Minibinder mutations against a TACK group HEPN domain-containing protein

Target, a HEPN domain-containing protein from the TACK group: MPVRRKALDWLEMAEEYFKDCERDFRDSRYPSAVFHPEQSAQKTVKALIVALGFEPGKTHKPTIVFKALIAGGLVALEKPLMKLLDRVILYATTLENQGTMPRYGWETVDRIVKPSELYDGEKTGLLMENARAVLDTARELIGELDC

Starting minibinder, 94 residues: SPSDYAKQAIIVIIKAINVLDEEEIKEVFEAFAGKDDGKVTIEEIEELLEEAKKEGNDEVAKLLQRLLDFLKKYGGKEFSFDTVYKVLIELKNQ

The predicted pose of the binder on its target:
């Protein structure tokens, strides 16, 4: 099925980014380690949107597209599968909310707070585990969808 | 297909209009429309309206009818996503 192929392609890209995250985390490259799980989560959510038969669009915040599909009643799955979706959206949204900070930091009136000042091992590790949860939950959900 | 993208964007926004804020509506629209892509016809919106009526979704049907009425004042049969987006924001704020 073309829908399943495309969904798996998105998921494989997400897995590649997650492996890059693990490498960067192991090397204590924390801003880079946050960028990769954010990318992994974006691709994972796009995989789910495609697996459900919808277009993911061109966006860096596919969780908003997904939330809109659910809120519009266009996604109607059995309650256990809907719980998996809610979990994916929760964790993926946390990663999306990092925004551009892993790459650009944030600018104040007087200076730029650098990404290395914003991300340490503890915070990065939590974000990496969020991305792992997104990826693992999406694998389970796509496996339950006969797509 | 561009026609499928247009219909998906419109129905998603209409069905979720009371849940989404303006920035979320913009994100949904930009995800499907892009700057220069995507147009929607009056006929496509009429198809969505008929589907909403068959589903008994009175609120969606009312919003789609208001969208149609507004677009028909422009006098065309095909509209850019940018035009449709601006009308949807106007309708939400009423």
């Amino acid at each position: 099925m073309p829908v399943r192929r495309k969904a798996l392609d998105w998921l494989e890209m997400a897995e590649e980014y997650f492996k890059d995250c693990e490498r960067d985390f192991r090397d204590s490259r924390y801003p880079s380690a946050v960028f990769h799980p954010e990318q992994s989560a974006q691709k994972t959510v796009k995989a789910l949107i495609v697996a459900l038969g919808f277009e993911p669009g061109k966006t860096h915040k596919p969780t908003i597209v997904f939330k809109a599909l659910i809120a519009g009643g266009l996604v109607a799955l059995e309650k256990p599968l809907m719980k998996l979706l809610d979990r994916v959206i929760l964790y993926a949204t946390t990663l999306e909310n990092q925004g551009t900070m892993p790459r650009y930091g944030w600018e104040t009136v007087d200076r730029i707070v650098k990404p290395s000042e914003l991300y340490d091992g503890e915070k990065t590790g939590l974000l990496m585990e969020n991305a792992r949860a997104v990826l693992d939950t999406a694998r389970e959900l796509i496996g339950e969808l006969d797509c | 297909s561009p026609s499928d993208y247009a219909k998906q964007a419109i129905i998603v926004i209409i069905k979720a209009i009371n849940v989404l804020d303006e920035e979320e509506i913009k994100e949904v629209f930009e995800a499907f429309a892009g700057k220069d892509d995507g147009k929607v016809t009056i006929e496509e919106i009429e198809e969505l309206l008929e589907e909403a009526k068959k589903e008994g979704n009175d609120e969606v049907a009312k919003l789609l009818q208001r969208l149609l009425d507004f677009l028909k004042k422009y006098g065309g049969k095909e509209f850019s996503f940018d035009t449709v987006y601006k009308v949807l924001i106007e309708l939400k704020n009423q």

The site comprised a target loop from Phe54 to Lys61, a helix from Ile64 to Gly72, and the following Gly73 and Leu74. The binder faced it with its first two helices. Below, residues belong to the binder unless assigned to the target. All structures were modelled, and each binding outcome is a prediction from the modelled interface, not a measurement. Each mutant was built on and compared with the baseline, the best design up to that point.

1. Valine in place of Ile11 was computed to be about flat for binding. Neither side chain made steady target contact from this position in helix 1, so the shortening probably mattered little. The starting design remained the baseline.

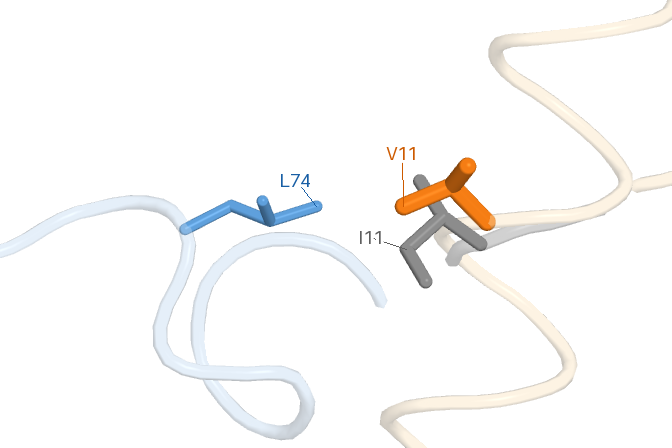
Valine in place of Ile11 near target Leu74, with the old side chain gray, the new one orange and the target blue. In every panel, a dashed line is a polar contact in that particular model; the discussion ignores those that don't recur across predictions.

2. The predicted effect on affinity of tyrosine in place of Ala16 was severely detrimental. Alanine, in helix 1, had rested against target Ala71, whereas the mutant could not be placed reliably on the target. The aromatic ring probably had no room so close to the target helix. Alanine was kept.

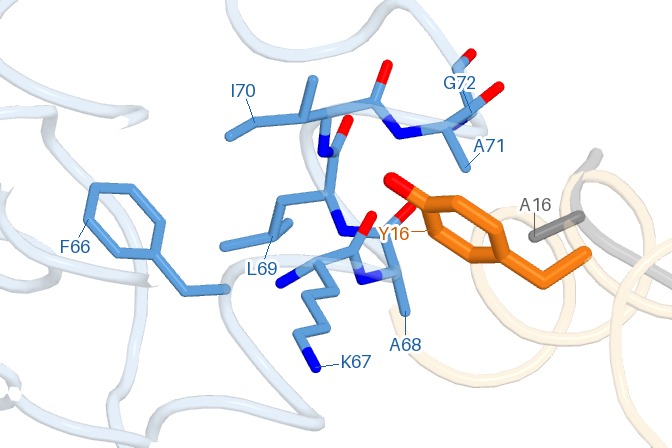
Tyrosine in place of Ala16, overlaid on the baseline pose beside target Phe66 to Gly72.

3. With arginine in place of Lys15, predicted binding improved. Lysine had touched target Gly72 from helix 1, and arginine reached target Leu74 as well. Its longer side chain and flat guanidinium group may have covered the end of the target helix better, although Val12 lost contact with target Leu74 and Ala16 with target Ala71. This mutant became the baseline.

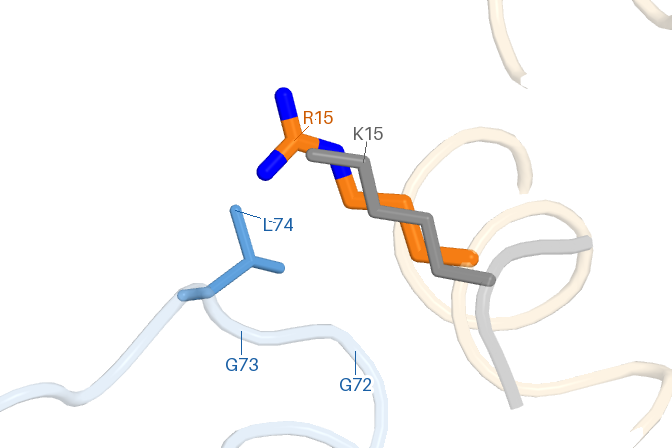
Arginine in place of Lys15, with target Gly72, Gly73 and Leu74.

4. A binder with phenylalanine in place of Glu24 was expected to bind more loosely. Glutamate, in helix 2, had lain against target Ile64 and formed a salt bridge with target Lys67. The ring touched both, plus target Ala68, but could not pair with the charge. Val19 and Leu20 also lost packing, and Ala31 lost its backbone hydrogen bond to target Lys58. These losses apparently outweighed the new contacts, and glutamate stayed.

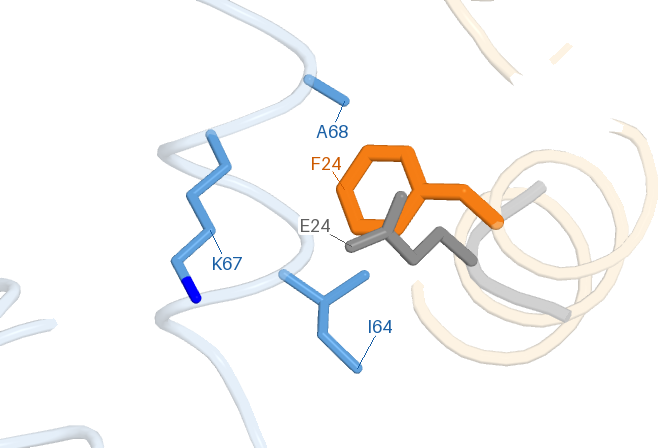
Phenylalanine in place of Glu24, with target Ile64, Lys67 and Ala68.

5. Serine in place of Ala31 was computed to be negative for binding. This helix 2 position kept its backbone hydrogen bond to target Lys58 and its contact with target Thr59, to which Glu27 gained a hydrogen bond. The contacts did not explain the decline, though a hydroxyl may have been awkward in a snug space. The mutation was dropped.

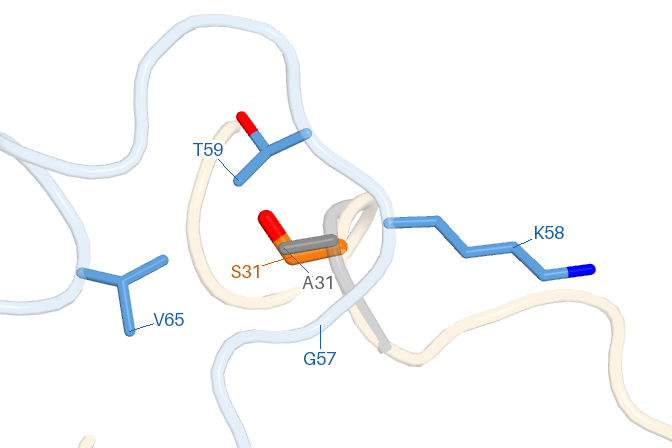
Serine in place of Ala31, with target Gly57, Lys58, Thr59 and Val65.

6. Lysine in place of Ala16 had a strongly detrimental effect on modelled affinity. In this baseline, alanine sat against target Ala68; with lysine, no dependable binding arrangement emerged. As with tyrosine, excess size was the likely cause. The baseline stood.

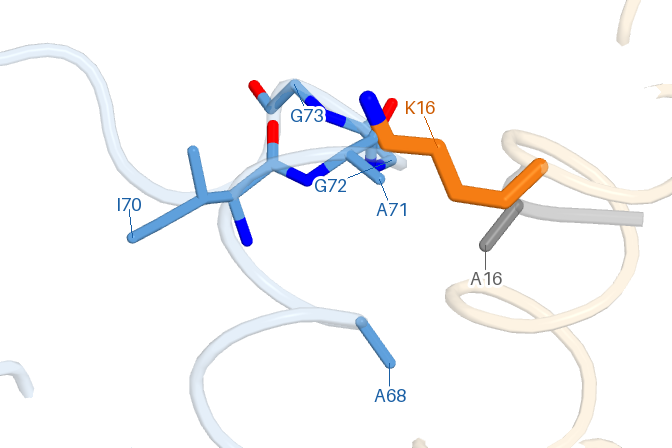
Lysine in place of Ala16, overlaid on the baseline pose near target Ala68, Ala71 and Gly72.

7. With isoleucine in place of Val12, binding was predicted to improve. The contact made by this helix 1 residue shifted from target Ala68 to target Leu69. The extra carbon plausibly gave a better hydrophobic fit against the leucine. Ile12 was carried forward.

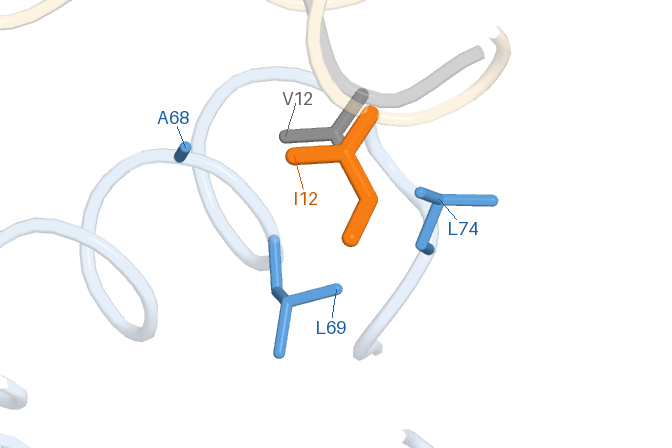
Isoleucine in place of Val12, with target Ala68, Leu69 and Leu74.

8. The mutant with glutamate in place of Phe70 was expected to bind more tightly. Neither residue steadily touched the target from helix 4. Elsewhere, Val28 gained contact with target Ala68 and Gln8 stopped packing against target Glu55. The benefit was presumably indirect, with no clear cause in the contacts. Glu70 joined the baseline.

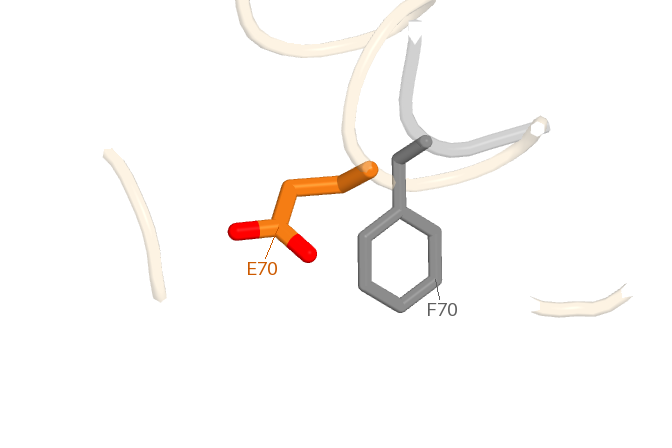
Glutamate in place of Phe70, with no target residue close enough to draw.

9. Methionine in place of Glu30 came out roughly flat for computed binding. Both side chains only grazed target Lys58 from helix 2, suggesting that the negative charge had contributed little. The mutation was not kept.

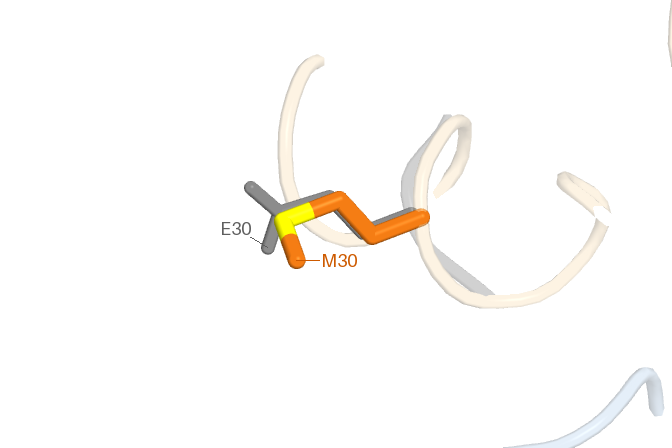
Methionine in place of Glu30, with no target residue in drawing range.

10. Aspartate in place of Lys62 had no appreciable effect on predicted affinity. This helix 4 position had no lasting target contact before or after, which probably explained why reversing its charge was tolerated. The baseline was unchanged.

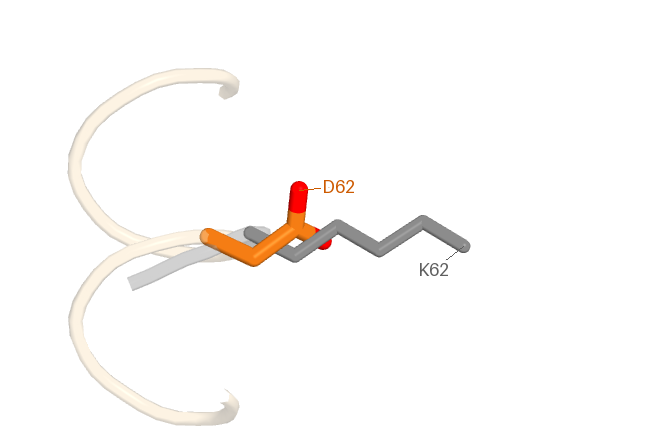
Aspartate in place of Lys62, with no target residue near enough to show.

11. With asparagine in place of Glu27, modelled binding was reduced. This helix 2 residue still touched target Ile64 but lost its salt bridge to target Lys61, while Ala16, Val19 and Leu20 lost contacts along the target helix. The short, polar amide probably offered too little in exchange for the charge pair. It was not adopted.

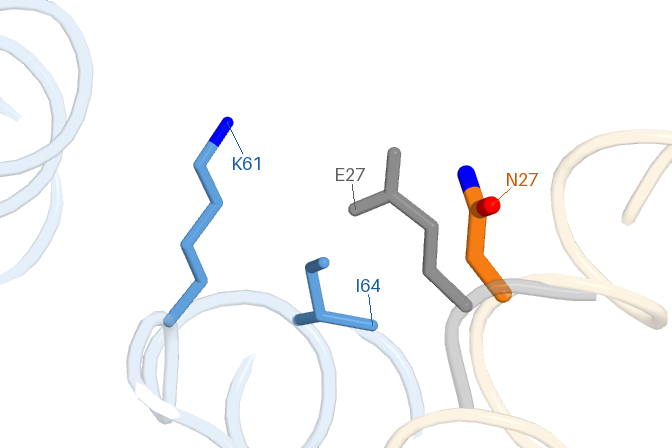
Asparagine in place of Glu27, with target Lys61 and Ile64.

12. A mutant combining isoleucine in place of Glu27, phenylalanine in place of Leu64, arginine in place of Lys72 and isoleucine in place of Thr83 was predicted to bind more tightly. Ile27 gave up the salt bridge but packed against target Lys61 and Ile64, perhaps using the hydrocarbon stretch of the lysine. The other three positions, in helices 4 and 5, had no steady target contact before or after. Ile12 gained contact with target Ala68, while Gln8, Leu20 and Val28 lost some packing. No single mutation could be credited, and all four entered the baseline.

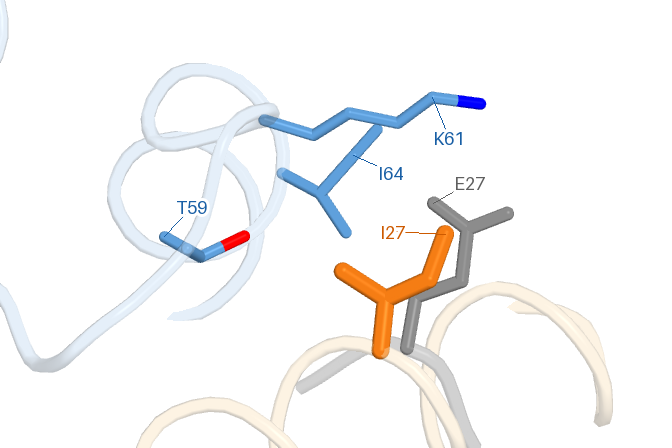
Isoleucine in place of Glu27, with target Thr59, Lys61 and Ile64.

13. Methionine in place of Glu30, computed against the new baseline, was again about flat for binding. Either residue merely brushed target Lys58. Gln8 gained packing against target Phe54 and Glu55 without evident benefit, and Glu30 stayed.

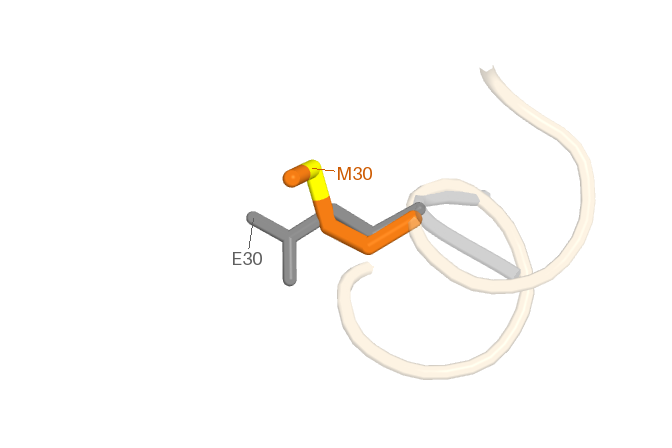
Methionine in place of Glu30, with no target residue close enough to appear.

14. Alanine in place of Val19 was expected to have little effect on affinity. Valine, in helix 1, had leaned on target Ala71, which alanine scarcely reached. That contact therefore seemed to be a minor one. The baseline kept valine.

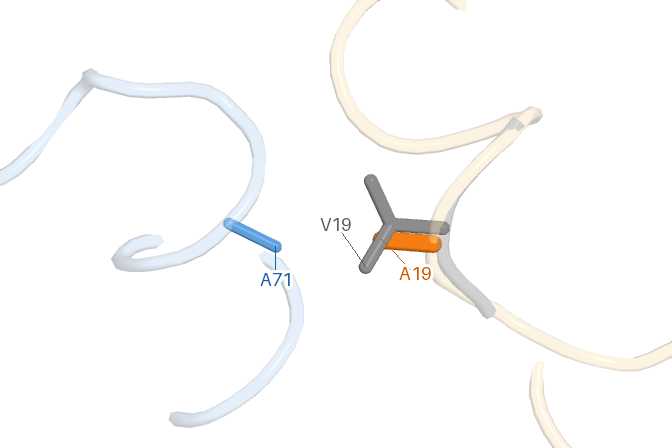
Alanine in place of Val19, with target Ala71.

15. With leucine in place of Ile11, arginine in place of Glu24, proline in place of Ala31 and isoleucine in place of Phe32, predicted binding was greatly reduced. The binder adopted a different pose. Arg24 met target Glu117, Leu118 and Asp120 instead of target Ile64 and Lys67, and Pro31 met target Thr108. Leu11 and Ile32 had no steady partners, whereas Ile11 had touched target Leu74 and Phe32 had covered target Glu55, Pro56, Gly57 and Val65. The charge reversal, a proline within a helix and the missing ring could each have contributed, but their effects could not be separated. None was kept.

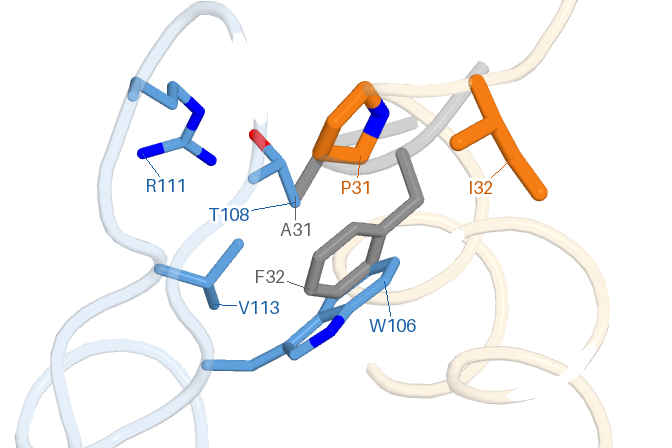
Proline in place of Ala31 and isoleucine in place of Phe32, with the old binder overlaid on the mutant's pose near target Trp106, Thr108, Arg111 and Val113.

16. The binder with isoleucine in place of Ala31 was predicted to bind far more loosely. Isoleucine kept the contact with target Thr59 and added target Val65, but the backbone hydrogen bond to target Lys58 disappeared. Glu24 and Ile27 also lost packing, suggesting that the branched side chain wedged helix 2 away from the target. Alanine was retained.

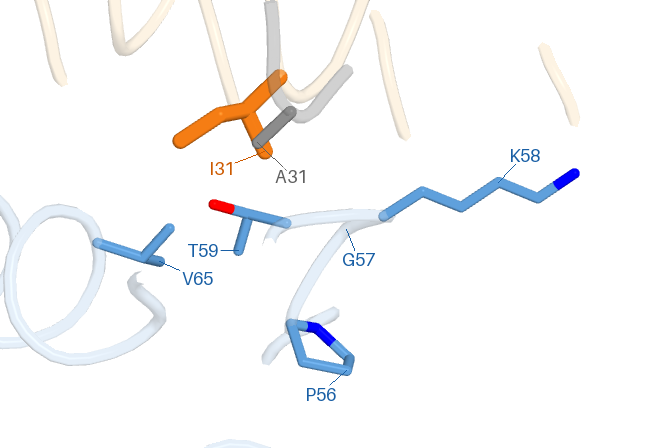
Isoleucine in place of Ala31, with target Pro56 to Thr59 and Val65.

17. Aspartate in place of Tyr5, alanine in place of Val19, histidine in place of Glu24 and valine in place of Ile27 were together computed to be strongly negative for binding. The modelled placement was too uncertain to assign new contacts. Tyr5, in helix 1, had lain against target Glu55, which aspartate might repel. Histidine probably sacrificed the salt bridge to target Lys67, and valine offered less surface to target Lys61 and Ile64. Ala19 alone had changed little, but the cause was not isolated. The set was discarded.

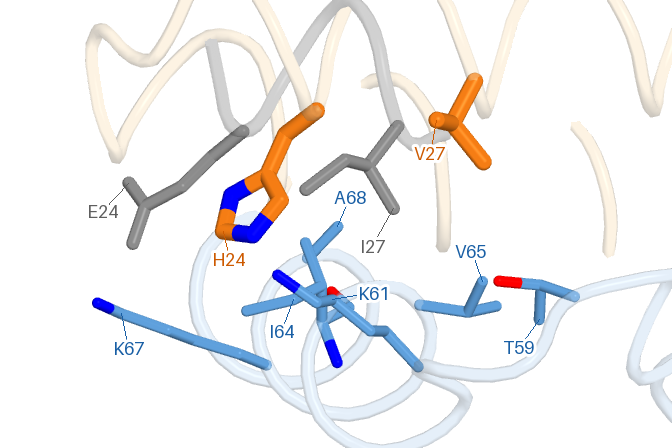
Valine in place of Ile27 and histidine in place of Glu24, overlaid on the baseline pose near target Lys61, Ile64 and Lys67.

18. The modelled effect on affinity of arginine in place of Leu20 was detrimental. Leucine, in the loop between helices 1 and 2, had covered target Ala68; arginine lay against target Lys67 and Ala71 instead. Trading a hydrophobic contact for a positive charge beside a lysine was the likely cost. Leucine stayed.

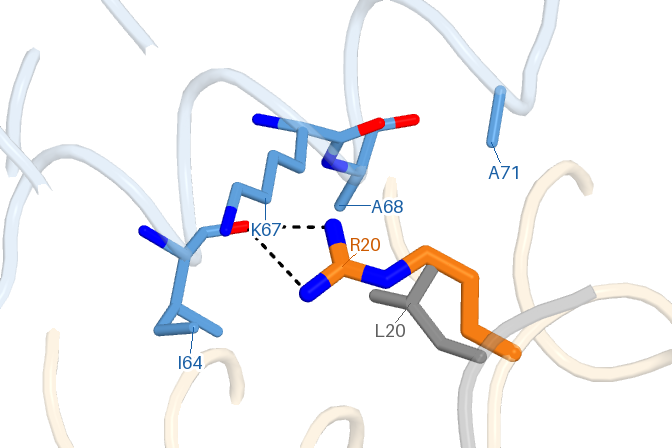
Arginine in place of Leu20, with target Ile64, Lys67, Ala68 and Ala71.

The best design overall was mutant 12, predicted to bind far better than the start and with a confidently modelled interface. It carried Ile12, Arg15, Ile27, Phe64, Glu70, Arg72 and Ile83.

Final sequence: SPSDYAKQAIIIIIRAINVLDEEEIKIVFEAFAGKDDGKVTIEEIEELLEEAKKEGNDEVAKLFQRLLDELRKYGGKEFSFDIVYKVLIELKNQ

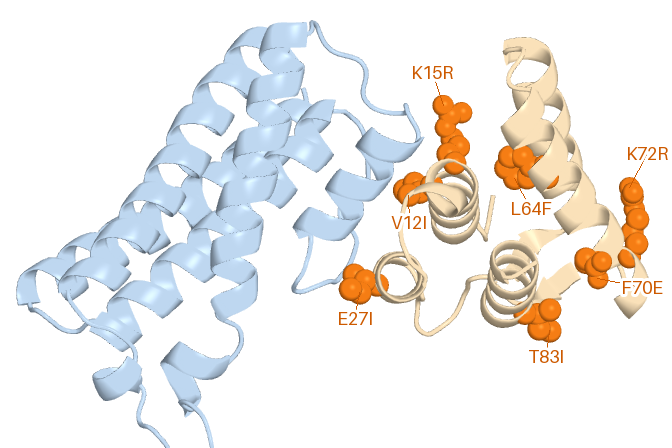
The final complex, with the target pale blue, the binder pale orange and side chains that differ from the start as orange spheres.

On helix 1, the predictions favored isoleucine at position 12 against target Ala68 and Leu69, and arginine at 15, touching target Leu74 and hydrogen-bonding to the backbone of target Gly72. They favored hydrophobic leucine at 20 over target Ala68, and acidic glutamate at 24 opposite target Lys67. Isoleucine suited position 27, though it was tested only in combination. Tyr5, Gln8 and Phe32 held the target loop around Glu55, but none was mutated alone. Glutamate at 70 was preferred despite lying away from the interface, while the single changes at 11, 19, 30 and 62 mattered little. The predictions argued most strongly against bulk at 16 and 31, where alanine fared best, and also against serine at 31, asparagine at 27, arginine at 20 and removing the acid at 24.